Target, heat shock protein 15 from Pseudomonadota: MEERIRLDKWLWAARFFKTRQLAVEAIQGGKVHYKGQRVKPSRTVDIGAEVRITQGEVERVVIVKGLSKQRRPASEARLLYQETEESVRRREEMAEMRRMEAPRPGMRPTKRERRKIVRFKGKNMV

Starting binder, a nanobody: QVQLVESGGGLVQAGDSLRLSCAASGRTFDILGMAWFRQAPGKEREFVAAINWRGDKTYYADSVRGRFTISKDNAKNTVNLRMNSLKSEDTAIYYCAASEIVVGGADLIGLLPFYWGQGTQVTVSS

The two are predicted to dock like this:
Amino acid sequence: MEERIRLDKWLWAARFFKTRQLAVEAIQGGKVHYKGQRVKPSRTVDIGAEVRITQGEVERVVIVKGLSKQRRPASEARLLYQETEESVRRREEMAEMRRMEAPRPGMRPTKRERRKIVRFKGKNMV
Amino acid sequence: QVQLVESGGGLVQAGDSLRLSCAASGRTFDILGMAWFRQAPGKEREFVAAINWRGDKTYYADSVRGRFTISKDNAKNTVNLRMNSLKSEDTAIYYCAASEIVVGGADLIGLLPFYWGQGTQVTVSS
């Protein structure tokens, strides 16, 4: 009999939160939406699902790319999801707006954008 | 720790069938995604087939699709590769591999952290 992965466990395994309890609190507090909706922490996660996560003033929208029943090192945990292009663009636009309010030496915010999650391709048709 | 032992390799004629088996030792077999890779002399190791921890989703390299079948038996802690219509280009050392991370695309499987078996030789004479 196979056990499904709960959203709270998935968020912890993917390293969005340091503990499962913090993931539970974030879900219950409206900081996490699964497929566009608020859900219980026990919601079963499917590959391909969209998850929106708010941490402080930062919002990320990610697509579930993998599942794990264990919390993995950060380099492996990044394989569990892919931030959407739209989500990355929104974060970059907000960072650029803040940069334009400061002295403008002609620099671009490339270091933070370097964290851009490696795009995974293959059998995905979209 | 997970230990993997392959068996069932050998010398066969082109057109023959062969069944490889991989025995896993460990209490966490039902949380492992499993895969077969192969390495021909002088070439890089390449992906052959994979199966998720539930056993209900399978992935194949284009070169083997329709000829090879991967299956997983959680009760026996084994994964199998049935190889039909063997060709000389299938000659290789075949490695069983396991990961605690399951992904939804064949292109992502090569990025996974794997436990590896020691390999079993398959030789297909023309």
């Amino acid at each position: 009999m196979e056990e499904r992965i709960r959203l709270d466990k998935w968020l912890w395994a993917a390293r969005f939160f340091k503990t499962r309890q913090l993931a539970v609190e974030a879900i219950q507090g409206g900081k996490v939406h699964y497929k566009g909706q608020r859900v219980k922490p026990s919601r079963t996660v499917d590959i391909g699902a969209e998850v929106r996560i708010t941490q402080g003033e930062v919002e990320r929208v990610v697509i579930v790319k993998g599942l794990s029943k264990q919390r993995r090192p950060a380099s492996e945990a990044r394989l569990l999801y892919q931030e959407t292009e739209e989500s990355v663009r929104r974060r970059e636009e907000m960072a650029e707006m803040r940069r334009m309010e400061a002295p403008r030496p002609g620099m671009r915010p490339t270091k933070r954008e370097r964290r851009k999650i490696v795009r995974f391709k293959g059998k995905n048709m979209v | 720790q997970v230990q993997l032992v392959e068996s069932g390799g050998g010398l066969v004629q082109a057109g023959d069938s062969l069944r490889l088996s991989c025995a896993a030792s460990g209490r966490t077999f039902d949380i492992l995604g499993m895969a077969w890779f192969r390495q021909a002399p002088g070439k890089e190791r390449e992906f052959v087939a994979a199966i998720n921890w539930r056993g209900d989703k399978t992935y194949y390299a284009d070169s083997v699709r329709g000829r090879f079948t991967i299956s997983k038996d959680n009760a026996k802690n084994t994964v199998n590769l049935r190889m039909n219509s063997l060709k000389s280009e299938d000659t290789a050392i075949y490695y069983c591999a396991a990961s605690e991370i399951v992904v939804g695309g064949a292109d992502l499987i090569g990025l996974l952290p794997f436990y590896w078996g020691q390999g079993t030789q398959v030789t297909v004479s023309s």

Residues are numbered sequentially along each chain, not by an antibody scheme. Every structure and outcome here is a computed view of the interface, and none has been measured.

The site centres on the target loop from K65 to R72 and the helix after it. At the start, binder V102 and G104 in CDR3 form main-chain hydrogen bonds with target L67 and K65. Binder E100 makes a salt bridge with target R72, while binder I101, L111 and P113 cover target R72, E76 and L79. CDR1 and CDR2 approach around target K69. Each trial modifies the best design so far, called the reference.

Trial 1 is W53S, in CDR2, where the tryptophan lies against target I5, L67, S68 and K69. Relative to the reference, W53S is predicted to make the nanobody a far better binder. The serine only grazes target E3, but CDR1 gains contacts: binder D30 rests against target Q70 and hydrogen-bonds to it, and binder L32 meets target L67. The bulky ring may have been keeping CDR1 from settling onto the loop. W53S is carried forward.

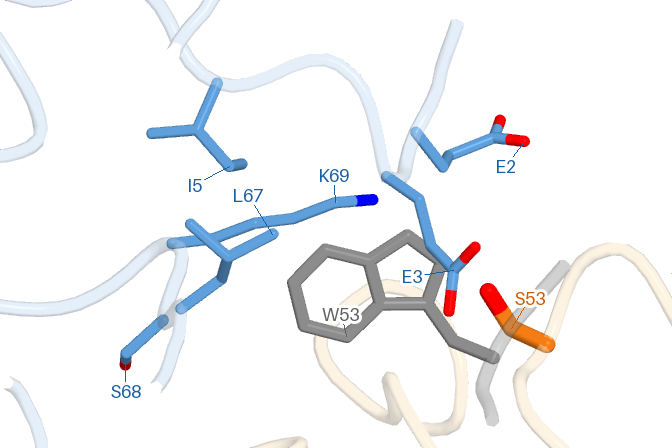
W53S, with the old side chain in gray, the new one in orange, and target E2, E3, I5, L67, S68 and K69 in blue. In every panel, a dashed line is a polar contact in that particular model; some don't hold up in repeat predictions, and the text doesn't count them.

Trial 2 is V102A+G105E, in CDR3. The valine touches target L67 in addition to their backbone bond, and the glycine has no steady partner. Predicted binding is better than that of the reference. Binder A102 gives up the packing but keeps the backbone bond, and E105 forms a salt bridge with target K65. The charge pair is a plausible source of the gain, though neither mutation is tested alone. Both enter the reference.

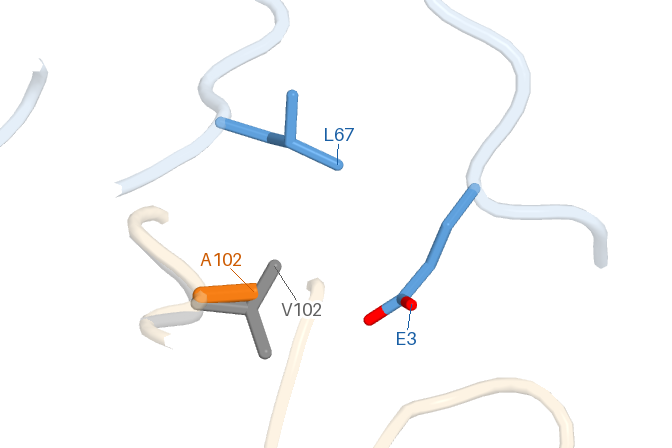
V102A, with target E3 and L67.

Trial 3 is A102F+D107E, also in CDR3. The alanine holds target L67 through its backbone, and the aspartate has no lasting contact. The way I see it, the pair is a large loss for predicted binding. Binder F102 keeps the backbone bond and reaches target I47, binder E107 stays free, and binder I101 picks up target E76. These added contacts do not explain the drop.

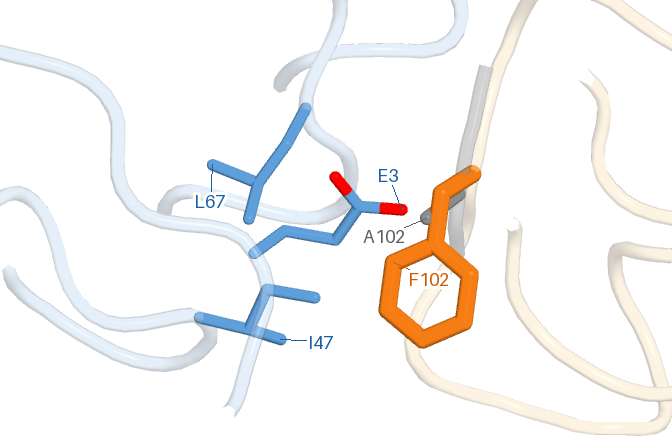
A102F, with target E3, I47 and L67.

Trial 4 is A102F alone, replacing the same alanine opposite target L67. Against the reference, this variant loses on predicted affinity. The ring again meets target I47, and binder I101 again meets target E76. Phenylalanine is therefore unfavorable by itself, perhaps because a large ring is awkward to fit where the two backbones pair. Alanine stays.

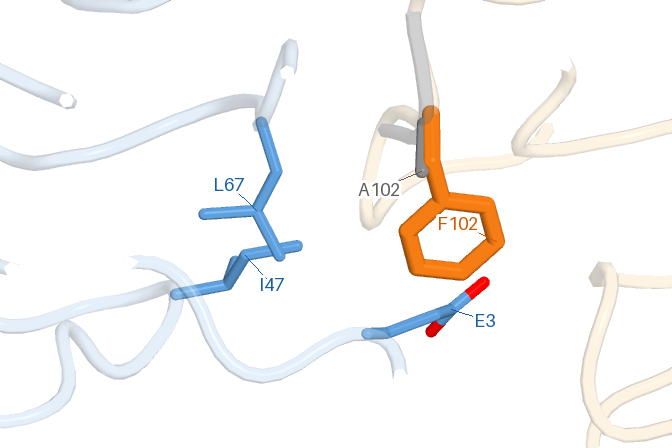
A102F as a single mutation, beside target E3, I47 and L67.

Trial 5 is K57I+A102F. Binder K57, in CDR2, has no steady contact, and A102 has its bond to target L67. Relative to the reference, the pair makes a far poorer binder in the prediction. Binder I57 brushes target E2 and F102 sits as before, while binder D30 loses its hold on target Q70. That loss may add to the cost of the phenylalanine, as may removing a positive charge near the target's acidic N-terminus.

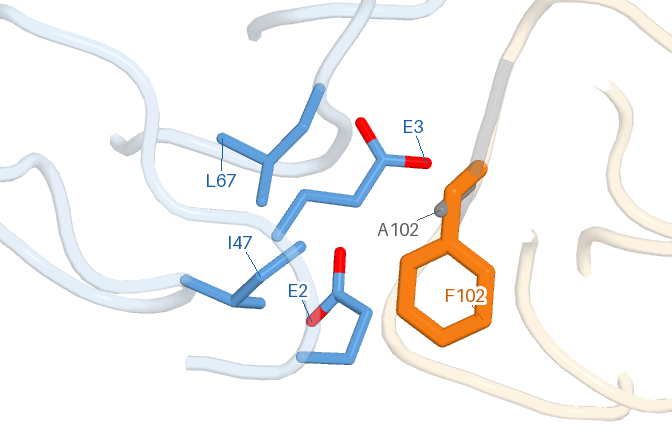
A102F in the K57I+A102F variant, with target E2, E3, I47 and L67.

Trial 6 is F29Q+A102N. Binder F29, in CDR1, has a backbone hydrogen bond to target K69, and A102 has one to target L67. Computed binding is far worse than that of the reference. Both bonds survive, so the contacts offer no explanation. A polar amide may sit poorly near target I47 and L67, but the two mutations cannot be separated here.

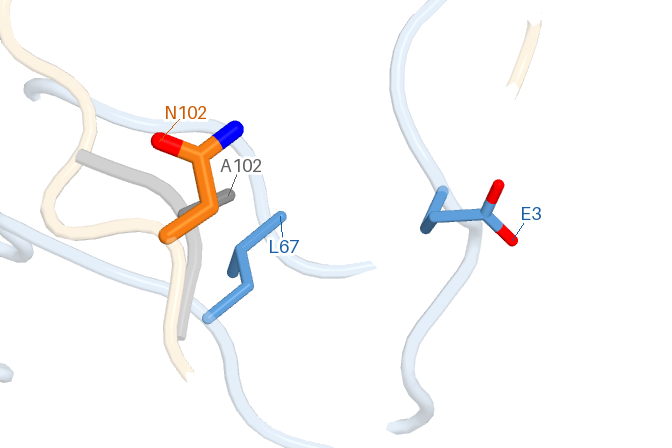
A102N, with target E3 and L67.

Trial 7 is P113K, late in CDR3, where the proline rests on target E76 in the helix. I read the result as a loss for predicted binding. The lysine still lies against E76 but forms no salt bridge, and binder I101 gains contact with target E76 and L80. Proline restricts the backbone, and its shaping of CDR3 may be worth more than an opposite charge beside the glutamate.

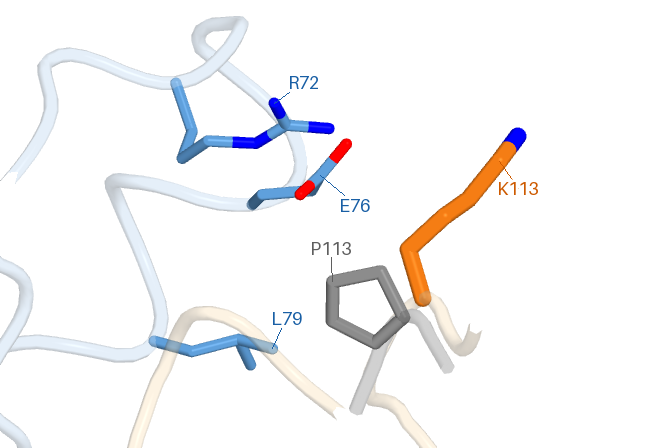
P113K, with target R72, E76 and L79.

Trial 8 is P113I, placing a branched hydrocarbon where the proline meets target E76. Against the reference, the variant loses heavily on expected affinity. The binder cannot be placed on the target with confidence, so there are no new contacts to read. A nonpolar side chain is apparently not enough, which fits a role for proline's ring geometry.

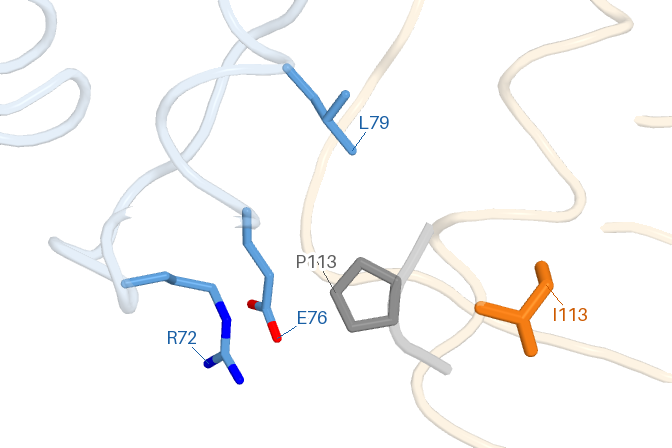
P113I, with target R72, E76 and L79.

Trial 9 is A102S+P113D, changing the residues that face target L67 and E76, respectively. Relative to the reference, this is modelled as a much poorer binder. The serine keeps the backbone bond, while the aspartate brings a negative charge close to target E76. Binder I101 and E105 gain some packing, but in CDR1, D30 lets go of target Q70 and L32 of target L67. Charge repulsion and the missing proline are likely contributors, and the serine's share is unknown.

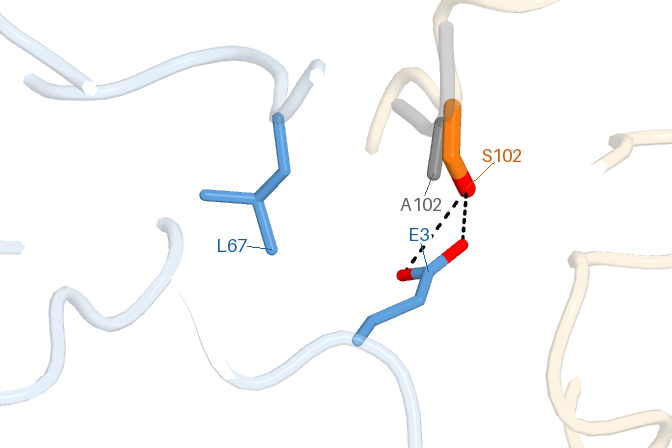
A102S, with target E3 and L67.

Trial 10 is R54Q+L111V+P113G. Binder R54, in CDR2, skims target E2 and E3, while L111 and P113 lean on target L79 and E76. Predicted binding falls far below that of the reference, and no reliable arrangement of the complex emerges. Glycine could loosen CDR3, valine could fall short of target L79, and glutamine removes a positive charge near two glutamates. None can be singled out.

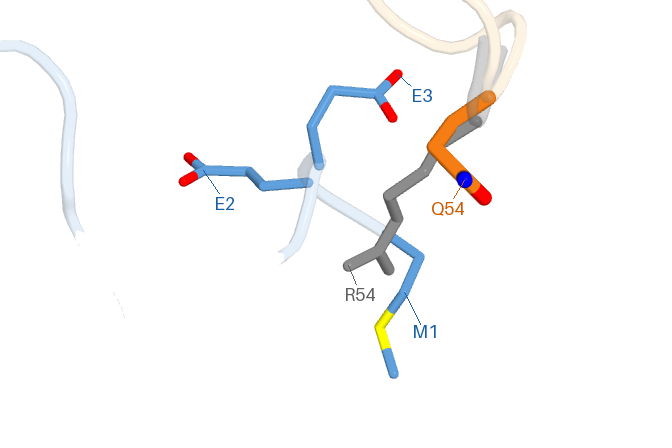
R54Q, with target M1, E2 and E3.

Trial 11 is L32Y+G104S. Binder L32, in CDR1, lies along target L67, S68 and K69, and G104, in CDR3, lightly touches target I47 and K65. As I see it, this is a large loss for computed binding. The binder's placement is again too uncertain to interpret. Both mutations add bulk close to the target loop, so crowding is a reasonable guess.

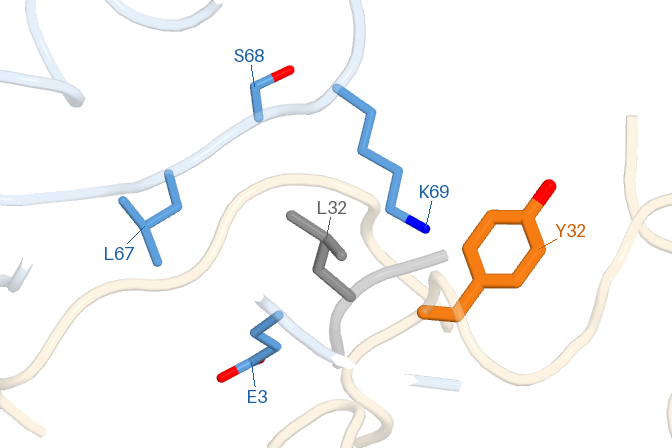
L32Y, with the variant laid onto the reference's pose, beside target E3, L67, S68 and K69.

Trial 12 is L32I, exchanging the leucine on target L67, S68 and K69 for its isomer. Against the reference, the variant loses on modelled affinity. The isoleucine retains only L67, although binder E100 gains a backbone hydrogen bond to target S68 and binder I101 touches target E76. Branching nearer the backbone probably keeps the side chain from following the loop as leucine does. Leucine stays.

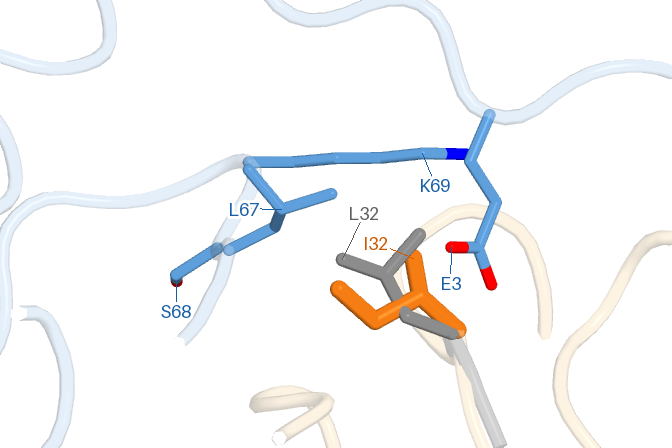
L32I, with target E3, L67, S68 and K69.

Trial 13 is T28D, at a CDR1 threonine with no steady target contact. Relative to the reference, T28D is predicted to make a far poorer binder. The aspartate finds no partner either, while binder R54 now touches target M1 and binder I101 touches target E76. The contacts do not account for the result, and an effect on the shape of CDR1 is only a possibility.

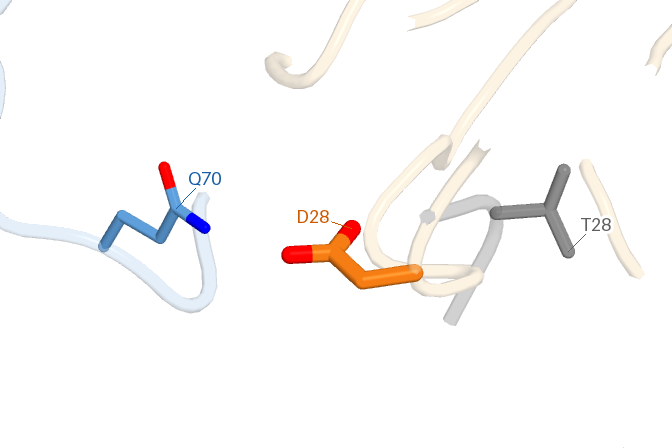
T28D, with target Q70.

Trial 14 is F29S+A106E+D107E. Binder F29 has its backbone bond to target K69, and the two CDR3 residues have no regular partners. Predicted binding is better than that of the reference. The serine keeps the bond and neither glutamate engages the target steadily, so no new contact explains the gain. Extra negative charge may suit this basic target at long range, or CDR1 may sit better without the ring. All three mutations are carried forward.

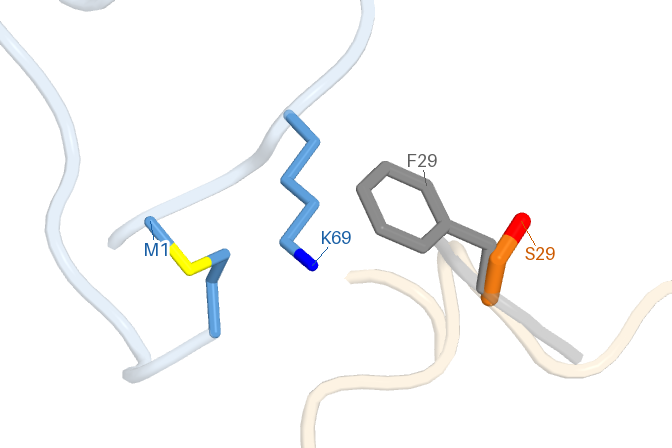
F29S, with target M1 and K69.

Trial 15 is E100D, shortening the CDR3 glutamate that pairs with target R72. To my eye, the prediction shows a large loss for binding. The aspartate keeps the salt bridge and adds a backbone hydrogen bond to target S68, but the binder shifts and its D30 no longer rests against target Q70. Holding the arginine on a shorter tether may pull the rest of the interface out of position. Glutamate stays.

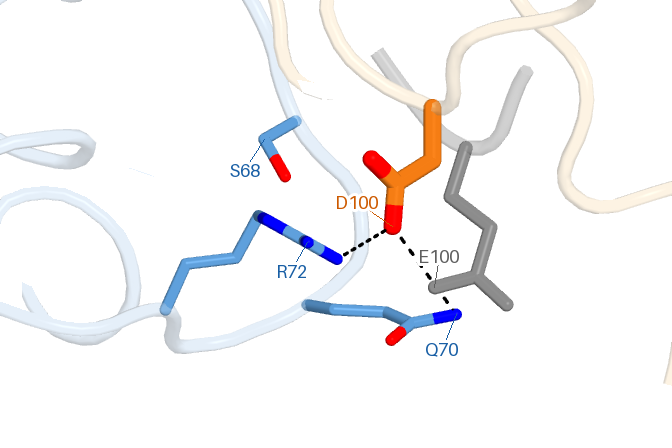
E100D, with target S68, Q70 and R72.

The best design overall is that of trial 14, which carries F29S+W53S+V102A+G105E+A106E+D107E. It is predicted to bind far better than the start, and its interface is modelled with confidence.

Final sequence: QVQLVESGGGLVQAGDSLRLSCAASGRTSDILGMAWFRQAPGKEREFVAAINSRGDKTYYADSVRGRFTISKDNAKNTVNLRMNSLKSEDTAIYYCAASEIAVGEEELIGLLPFYWGQGTQVTVSS

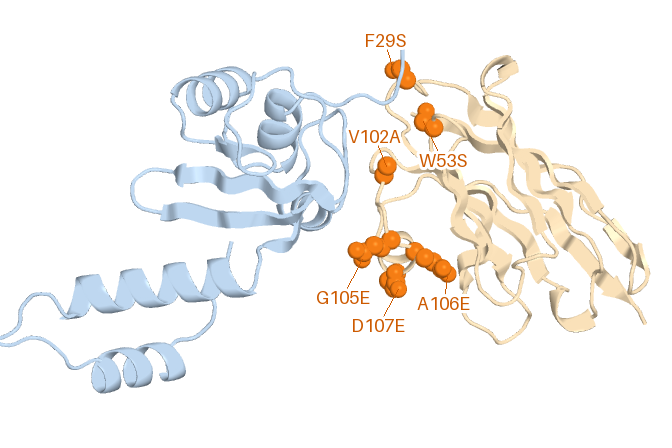
The whole final complex, with the target in pale blue, the binder in pale orange, and side chains that differ from the start as orange spheres.

The predictions favor a binder that follows the target's K65 to R72 loop closely. In CDR3, that means small residues, A102 and G104, bonding to the backbone of target L67 and K65. Glutamates flank them, with binder E100 reaching target R72 and binder E105 reaching target K65. Nonpolar binder I101, L111 and P113 cover target R72, L79 and E76, respectively. In CDR1, the favored design has a backbone bond from position 29 to target K69, D30 on target Q70, and leucine at 32 along the loop. In CDR2, a small serine at 53 is much preferred to tryptophan.

The predictions argue against phenylalanine at binder position 102, isoleucine at 32, aspartate at 28 or 100, and replacing the proline at 113. Added contacts alone are a poor guide on this target, since several variants gain them and are still predicted to bind less well.